# Design review: a minibinder against a four helix bundle protein

## The starting design and how it sits

The starting design is a 63-residue, three-helix minibinder, modelled against a four helix bundle protein from Bacteria candidate phyla.

Target sequence: MTTKNKDLYGFRFRDWDIYKDAVKFRNYINGLCKKFPDEEKFSLTSQTKRACNSILLNIAEGANKNSDKDMRLYINRAQTSLDEVVACLDCAIEDEYINKTEHEESLSRASELAKQLRGFSKHLASATG

Starting binder sequence: VVTGYDPNDPDVQAYLRFQAEHHAQMKALVELEPDNEDFRREANKDPDAEMEDFLRYLRRRRQ

The two are predicted to dock like this:
């Protein structure tokens, strides 16, 4: 058993579908944030981007845990961060920073990632030993 | 060098905590994906310039 990556680049979790999809999601959301007005720079924009970054970092932190139980705690935190992004997107459409098509696309992507995180978390719970 | 603010101002303290957390996030992301230009650019932003932007924002919001 290993508690950390051993290869030169050291990051097996980067090959996980949940991580790759979280990166794609974060890049998509950061692109949407360019539409937010400058007065949101230290408010909605910063909150949205920070929550996206937290998804990635929680997956990465979980990957370094010794047990599936501990890993699952961090995957659950990634799910919480994703929920925060969804709330930020709801604020963005309410304030008309994004249109209905963009909001629906972003929620569709968020829902897909949420399903993957829930599936991964269930896998970890069933594999608890 | 950024001056002319009250270091005990609660909004400045909240910003400083946010900035420290953001910087830590970007350093971690650069280590995970060293070829990501957005992560590198964000991690290398000048903290004094960012603080000046924040102080301008804060003054506008308080008027």
């Amino acid at each position: 058993m290993t508690t950390k990556n051993k290869d030169l680049y050291g990051f097996r979790f980067r090959d996980w579908d949940i991580y790759k999809d979280a990166v794609k999601f974060r890049n998509y959301i950061n692109g949407l944030c360019k539409k937010f007005p400058d007065e949101e720079k230290f408010s909605l924009t910063s909150q949205t981007k920070r929550a996206c970054n937290s998804i990635l970092l929680n997956i990465a932190e979980g990957a370094n845990k010794n047990s599936d139980k501990d890993m699952r705690l961090y995957i659950n935190r990634a799910q919480t961060s994703l929920d925060e992004v969804v709330a930020c997107l709801d604020c963005a459409i309410e304030d008309e920073y994004i249109n209905k098509t963009e909001h629906e696309e972003s929620l569709s992507r968020a829902s897909e990632l949420a399903k993957q995180l829930r599936g991964f978390s269930k896998h970890l719970a069933s594999a608890t030993g | 060098v950024v001056t002319g603010y009250d270091p005990n101002d609660p909004d400045v303290q909240a910003y400083l905590r946010f900035q420290a957390e953001h910087h830590a996030q970007m350093k971690a992301l650069v280590e995970l994906e060293p070829d990501n230009e957005d992560f590198r650019r964000e991690a290398n932003k000048d903290p004094d310039a960012e603080m000046e932007d924040f102080l301008r924002y804060l003054r506008r919001r308080r008027q």

Binder helix 1 supplies much of the interface. Its Phe18, Glu21 and Gln25 gather around target Arg50, while its Leu29 and Leu32 cover a largely nonpolar patch that includes target Phe13, Leu56, Leu57 and Ala60. In the following loop, binder Glu33 hydrogen-bonds to target Tyr19, and Phe39 of binder helix 2 rests on target Arg26. Binder Tyr15 joins Asp53, Phe54 and Tyr57 of helix 3 around target Phe42.

All structures and binding changes here come from a model's predictions, with nothing measured in the lab. Each trial makes substitutions in the best binder so far, called the reference, and is compared with it.

## Helix 3 and the loop after helix 1

Trial 1, p.Glu50Ala, leaves computed binding about the same. The glutamate on helix 3 only grazes target Lys41 and Phe42, and alanine makes no lasting contact, so there appears to be little to lose. Binder Arg60 gains a salt bridge to target Asp38, but the starting design remains the reference.

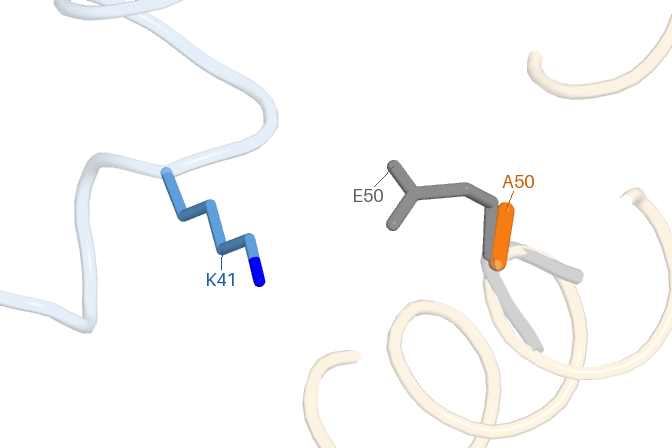
The p.Glu50Ala site, with the old side chain in gray, the new one in orange and target Lys41 in blue. In every panel, a dashed line is a polar contact in that particular model; only those that persist from model to model count as bonds in the text.

In trial 2, p.Glu33Asp has no clear effect on predicted binding and is not kept. The shorter acid preserves the loop's hydrogen bond to target Tyr19 and adds a salt bridge to target Arg14, while binder Arg60 again pairs with target Asp38. Surface ion pairs compete with water, which may explain why they add so little.

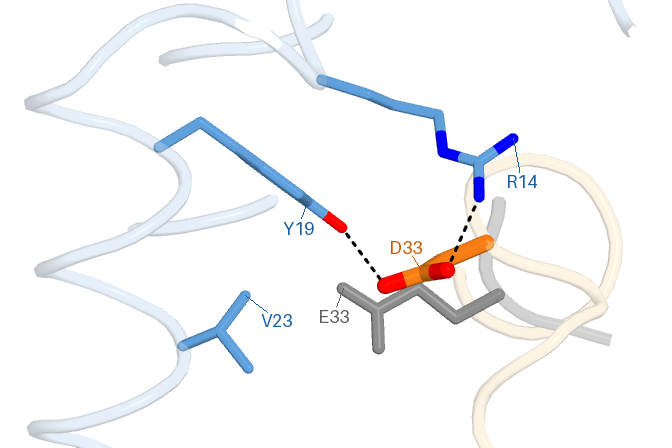
Binder p.Glu33Asp with target Arg14, Tyr19 and Val23.

With p.Arg61Met, trial 3 is about as likely to bind as the reference, by the model. The arginine near the end of helix 3 only brushes target Glu39, and methionine finds no stable partner. The position seems peripheral, and the reference stands.

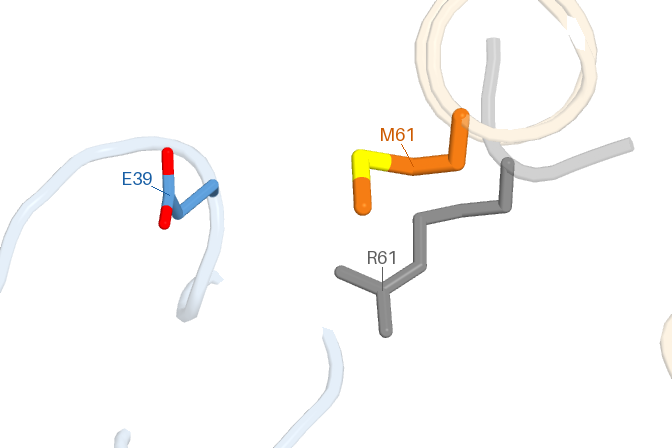
Binder p.Arg61Met with target Glu39.

## The nonpolar contacts of helices 1 and 3

Trial 4, p.Phe54Ala, is predicted to weaken binding. The phenylalanine on helix 3 lies against target Phe42, and with alanine the model cannot place the binder reliably. A methyl group probably cannot fill the space the ring leaves, and binder Phe54 stays.

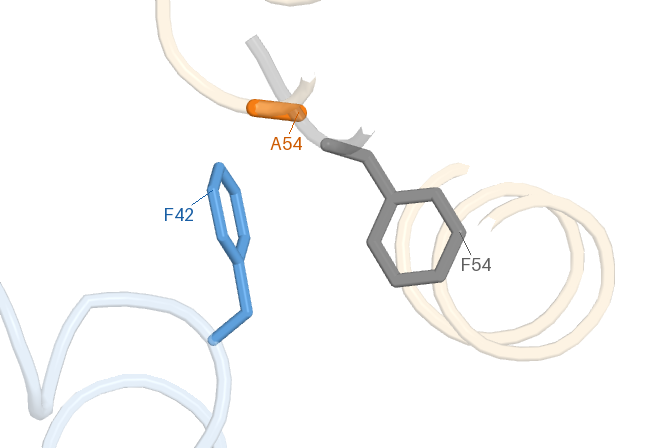
Binder p.Phe54Ala with target Phe42.

With p.Leu29Ala in trial 5, computed binding goes down. The leucine on helix 1 nestles against target Asn53, Leu56 and Leu57, whereas the alanine variant has no dependable docked arrangement. Lost hydrophobic burial is the likely cause, and leucine is retained.

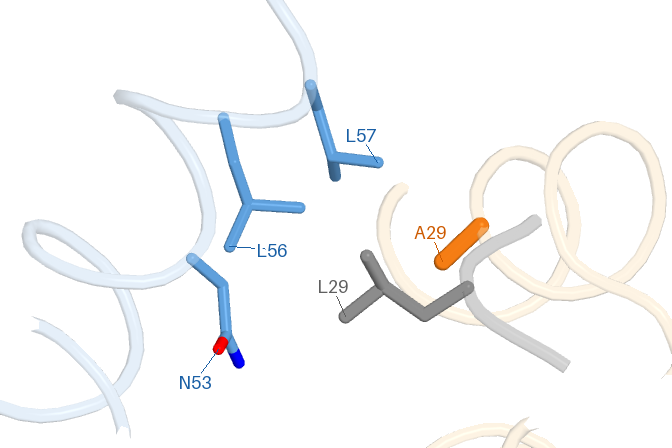
Binder p.Leu29Ala with target Asn53, Leu56 and Leu57.

Trial 6 makes p.Tyr57Met, and predicted binding holds level. Tyrosine on helix 3 touches target Glu39 and Phe42, while methionine keeps only the latter contact. A flexible nonpolar chain seems an adequate stand-in for this ring, though the reference does not change.

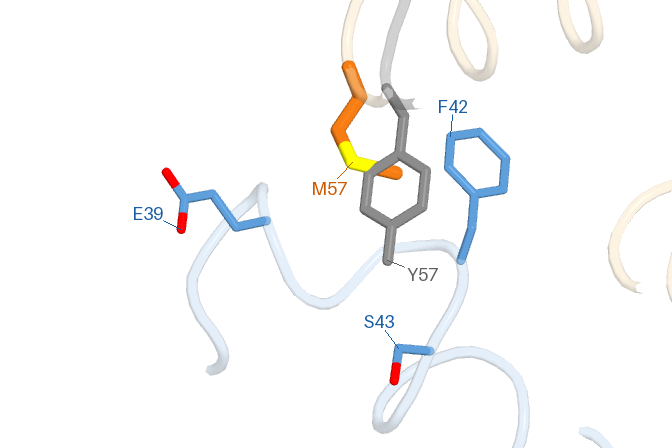
Binder p.Tyr57Met with target Glu39, Phe42 and Ser43.

## Helix 1 around target Arg50

In trial 7, p.Glu21Phe makes no appreciable difference to computed binding and is set aside. Glutamate both leans on target Arg50 and forms a salt bridge with it; phenylalanine keeps only the packing. Either the charge pair contributes little or the ring makes up for it.

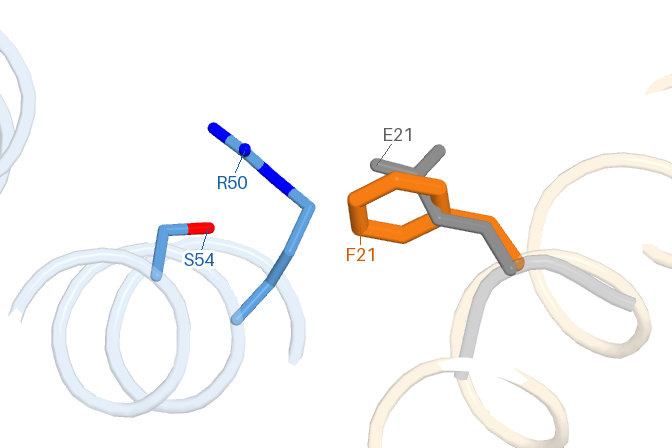
Binder p.Glu21Phe with target Arg50 and Ser54.

Trial 8, p.Phe18Met, is predicted to strengthen binding and becomes the reference. Phenylalanine contacts target Ser46 and Arg50, and methionine only the arginine. Elsewhere, binder Gln25 now packs against target Asn53, and binder Arg60 pairs with target Asp38. The flexible chain may let helix 1 settle better, but both added contacts also appear in trial 2 without benefit, so they do not explain the gain alone.

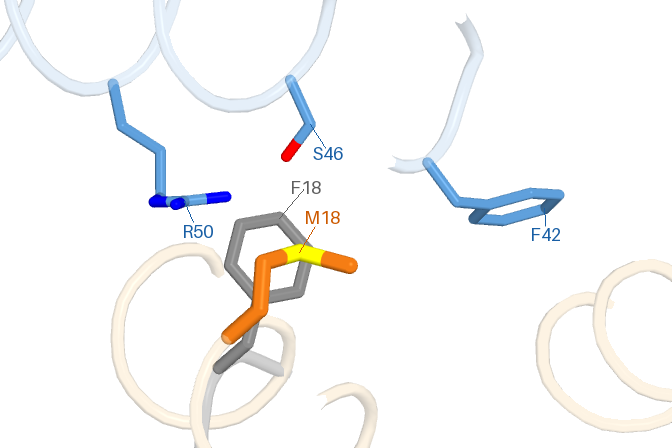
Binder p.Phe18Met with target Phe42, Ser46 and Arg50.

## The loop region and the cluster around target Phe42

Trial 9 combines p.Glu31Leu/p.Phe39Leu/p.Arg61Ala, with computed binding essentially unchanged. Binder position 31 on helix 1 skims target Phe11 with either side chain. On helix 2, leucine barely reaches target Arg26, where phenylalanine packs, and on helix 3 alanine gives up a faint contact with target Glu39. The set looks tolerated, but none of it is carried forward.

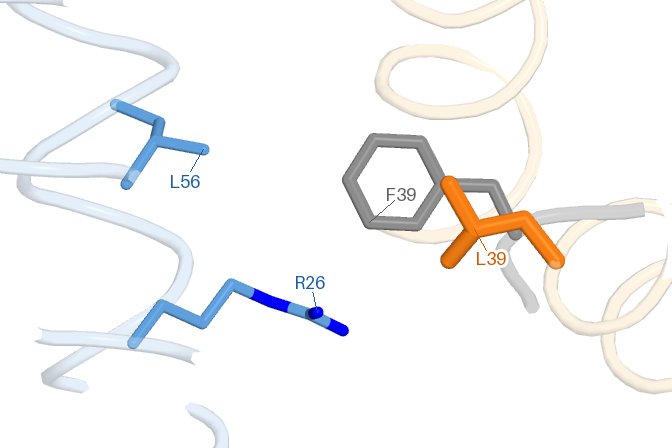
Binder p.Phe39Leu with target Arg26 and Leu56.

In trial 10, p.Glu33Phe makes the design less likely to bind, by the model, and is dropped. In this reference the loop glutamate both hydrogen-bonds to and packs against target Tyr19; phenylalanine only packs. With target Arg14 nearby, the site probably suits an acid better than a bulky nonpolar ring.

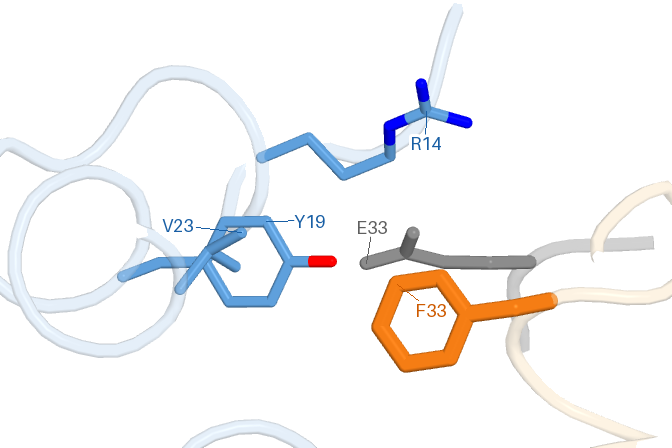
Binder p.Glu33Phe with target Arg14, Tyr19 and Val23.

Trial 11, p.Phe54Met, is predicted to impair binding severely. Methionine still reaches target Phe42 from helix 3, so a simple loss of contact is not the explanation. Together with the alanine variant, this suggests that the site needs the flat, rigid shape of an aromatic ring. The reference keeps its phenylalanine.

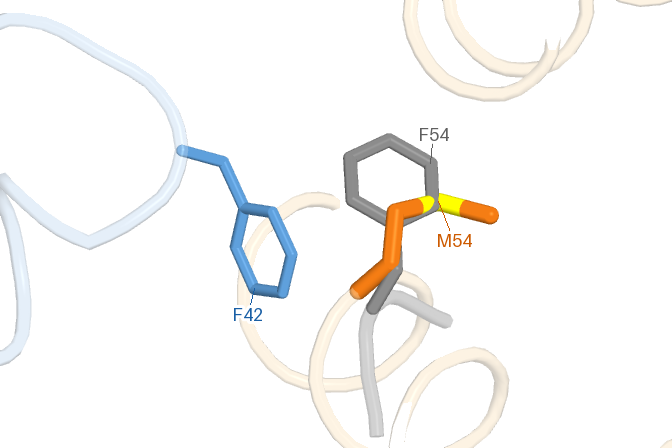
Binder p.Phe54Met with target Phe42.

Trial 12 repeats p.Glu33Asp, now alongside binder Met18, and computed binding stays about level. Aspartate trades the contacts with target Tyr19 for a salt bridge to target Arg14, while binder Phe39 picks up target Leu56. An acidic side chain here may therefore matter more than any particular hydrogen bond. Glutamate remains in the reference.

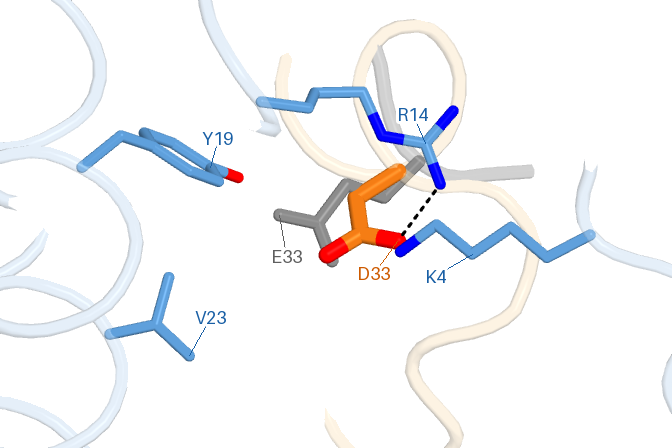
Binder p.Glu33Asp with target Lys4, Arg14, Tyr19 and Val23.

With p.Tyr15Leu/p.Asp35Gln/p.Asp53Asn in trial 13, computed binding goes down sharply. In the reference, binder Tyr15 rests on target Phe42, binder Asp53 forms a salt bridge with target Lys41, and Asp35 in the binder loop has no consistent partner. The variant's placement is too uncertain to read new contacts from. Losing the ring, the charge pair or both could be responsible, but no substitution is isolated, and all are discarded.

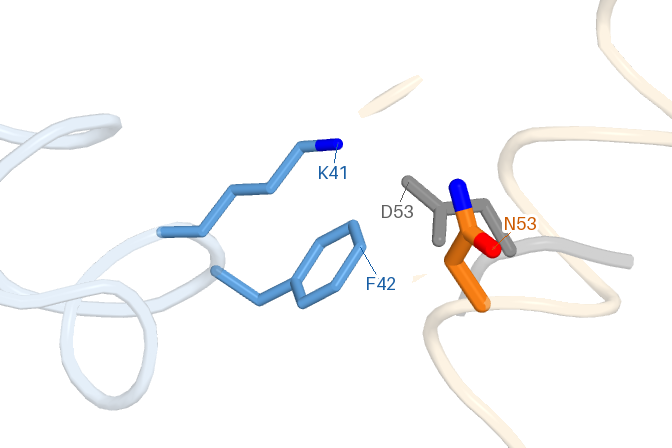
Binder p.Asp53Asn with target Lys41 and Phe42.

## The helix 1 face and the flank of helix 3

Trial 14, p.Met26Tyr, is predicted to improve binding and is carried forward. Methionine on helix 1 scarcely meets target Asn53, whereas tyrosine packs against it and hydrogen-bonds to it. A ring with a polar tip plausibly suits this amide.

The neighbours shift too. Binder His22 gains a hydrogen bond to the backbone of target Ser46 and packing against target Arg50. Binder Met18 moves from target Arg50 to Phe42, and binder Arg60 loses its salt bridge to target Asp38.

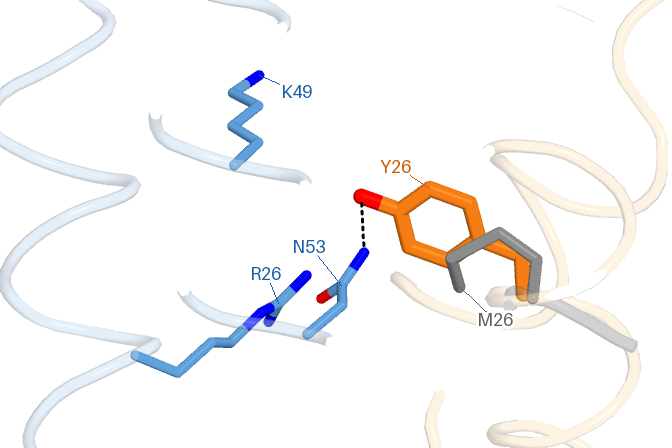
Binder p.Met26Tyr with target Arg26, Lys49 and Asn53.

In trial 15, p.His22Leu/p.Leu32Met/p.Tyr57Met makes the design more likely to bind, by the model, and gives the new reference. Binder Leu22 gives up histidine's backbone hydrogen bond but lies against target Ser46 and Arg50. Binder Met32 keeps target Phe13 and Ala60 and also reaches Tyr19. On helix 3, Met57 keeps target Phe42 and exchanges target Glu39 for Asp38 and Lys41.

Elsewhere, binder Met18 leaves target Phe42 for Gln47 and Arg50, binder Glu42 pairs with target Lys49, and binder Ala28 loses touch with target Leu57. Better-fitting nonpolar packing may underlie the gain, but the credit belongs to the set. Only p.Tyr57Met has a trial of its own, where it is neutral on an earlier reference.

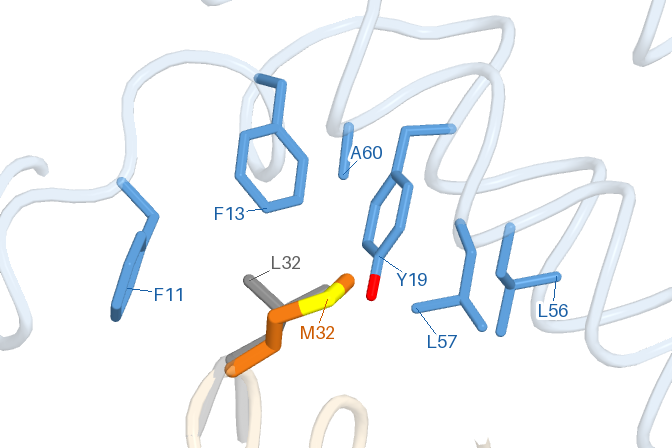
Binder p.Leu32Met with target Phe11, Phe13, Tyr19, Leu56, Leu57 and Ala60.

Trial 16, p.Glu21Asp, leaves predicted binding much as it is and is not adopted. The shorter acid on helix 1 preserves both the packing and the salt bridge with target Arg50. As in trial 7, this position appears permissive.

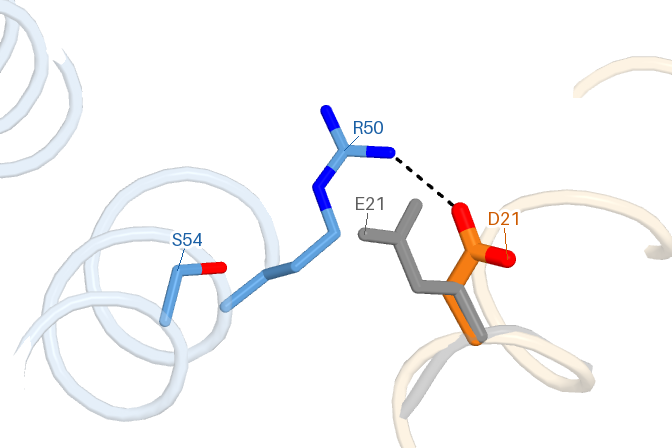
Binder p.Glu21Asp with target Arg50 and Ser54.

## The whole interface

The best design is that of trial 15, carrying p.Phe18Met/p.His22Leu/p.Met26Tyr/p.Leu32Met/p.Tyr57Met. By the model, it is far more likely to bind than the starting design, and its interface is predicted with confidence.

Final binder sequence: VVTGYDPNDPDVQAYLRMQAELHAQYKALVEMEPDNEDFRREANKDPDAEMEDFLRMLRRRRQ

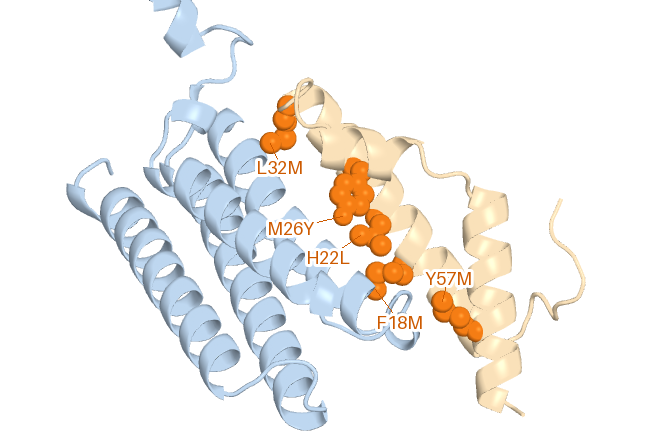
The final complex, with the target in pale blue, the binder in pale orange and the side chains that differ from the start as orange spheres.

The predictions favor two nonpolar anchors on the binder: aromatic Phe54 against target Phe42, and Leu29 against target Leu56 and Leu57. Along helix 1, they favor flexible Met18 by target Arg50 and hydrogen-bonding Tyr26 at target Asn53. Binder Leu22, Met32 and Met57 are favored as a group. Binder Gln25 hydrogen-bonds to target Asn53, Ser54 and the Arg50 backbone, though no trial tests it.

Binder position 33 does equally well with either acid, while positions 21, 50 and 61 tolerate the replacements tried, and extra salt bridges alone bring no clear predicted gain. The predictions argue against trimming either anchor to alanine, replacing the ring at binder position 54 with methionine, putting phenylalanine at position 33, or making the combined change to binder Tyr15, Asp35 and Asp53.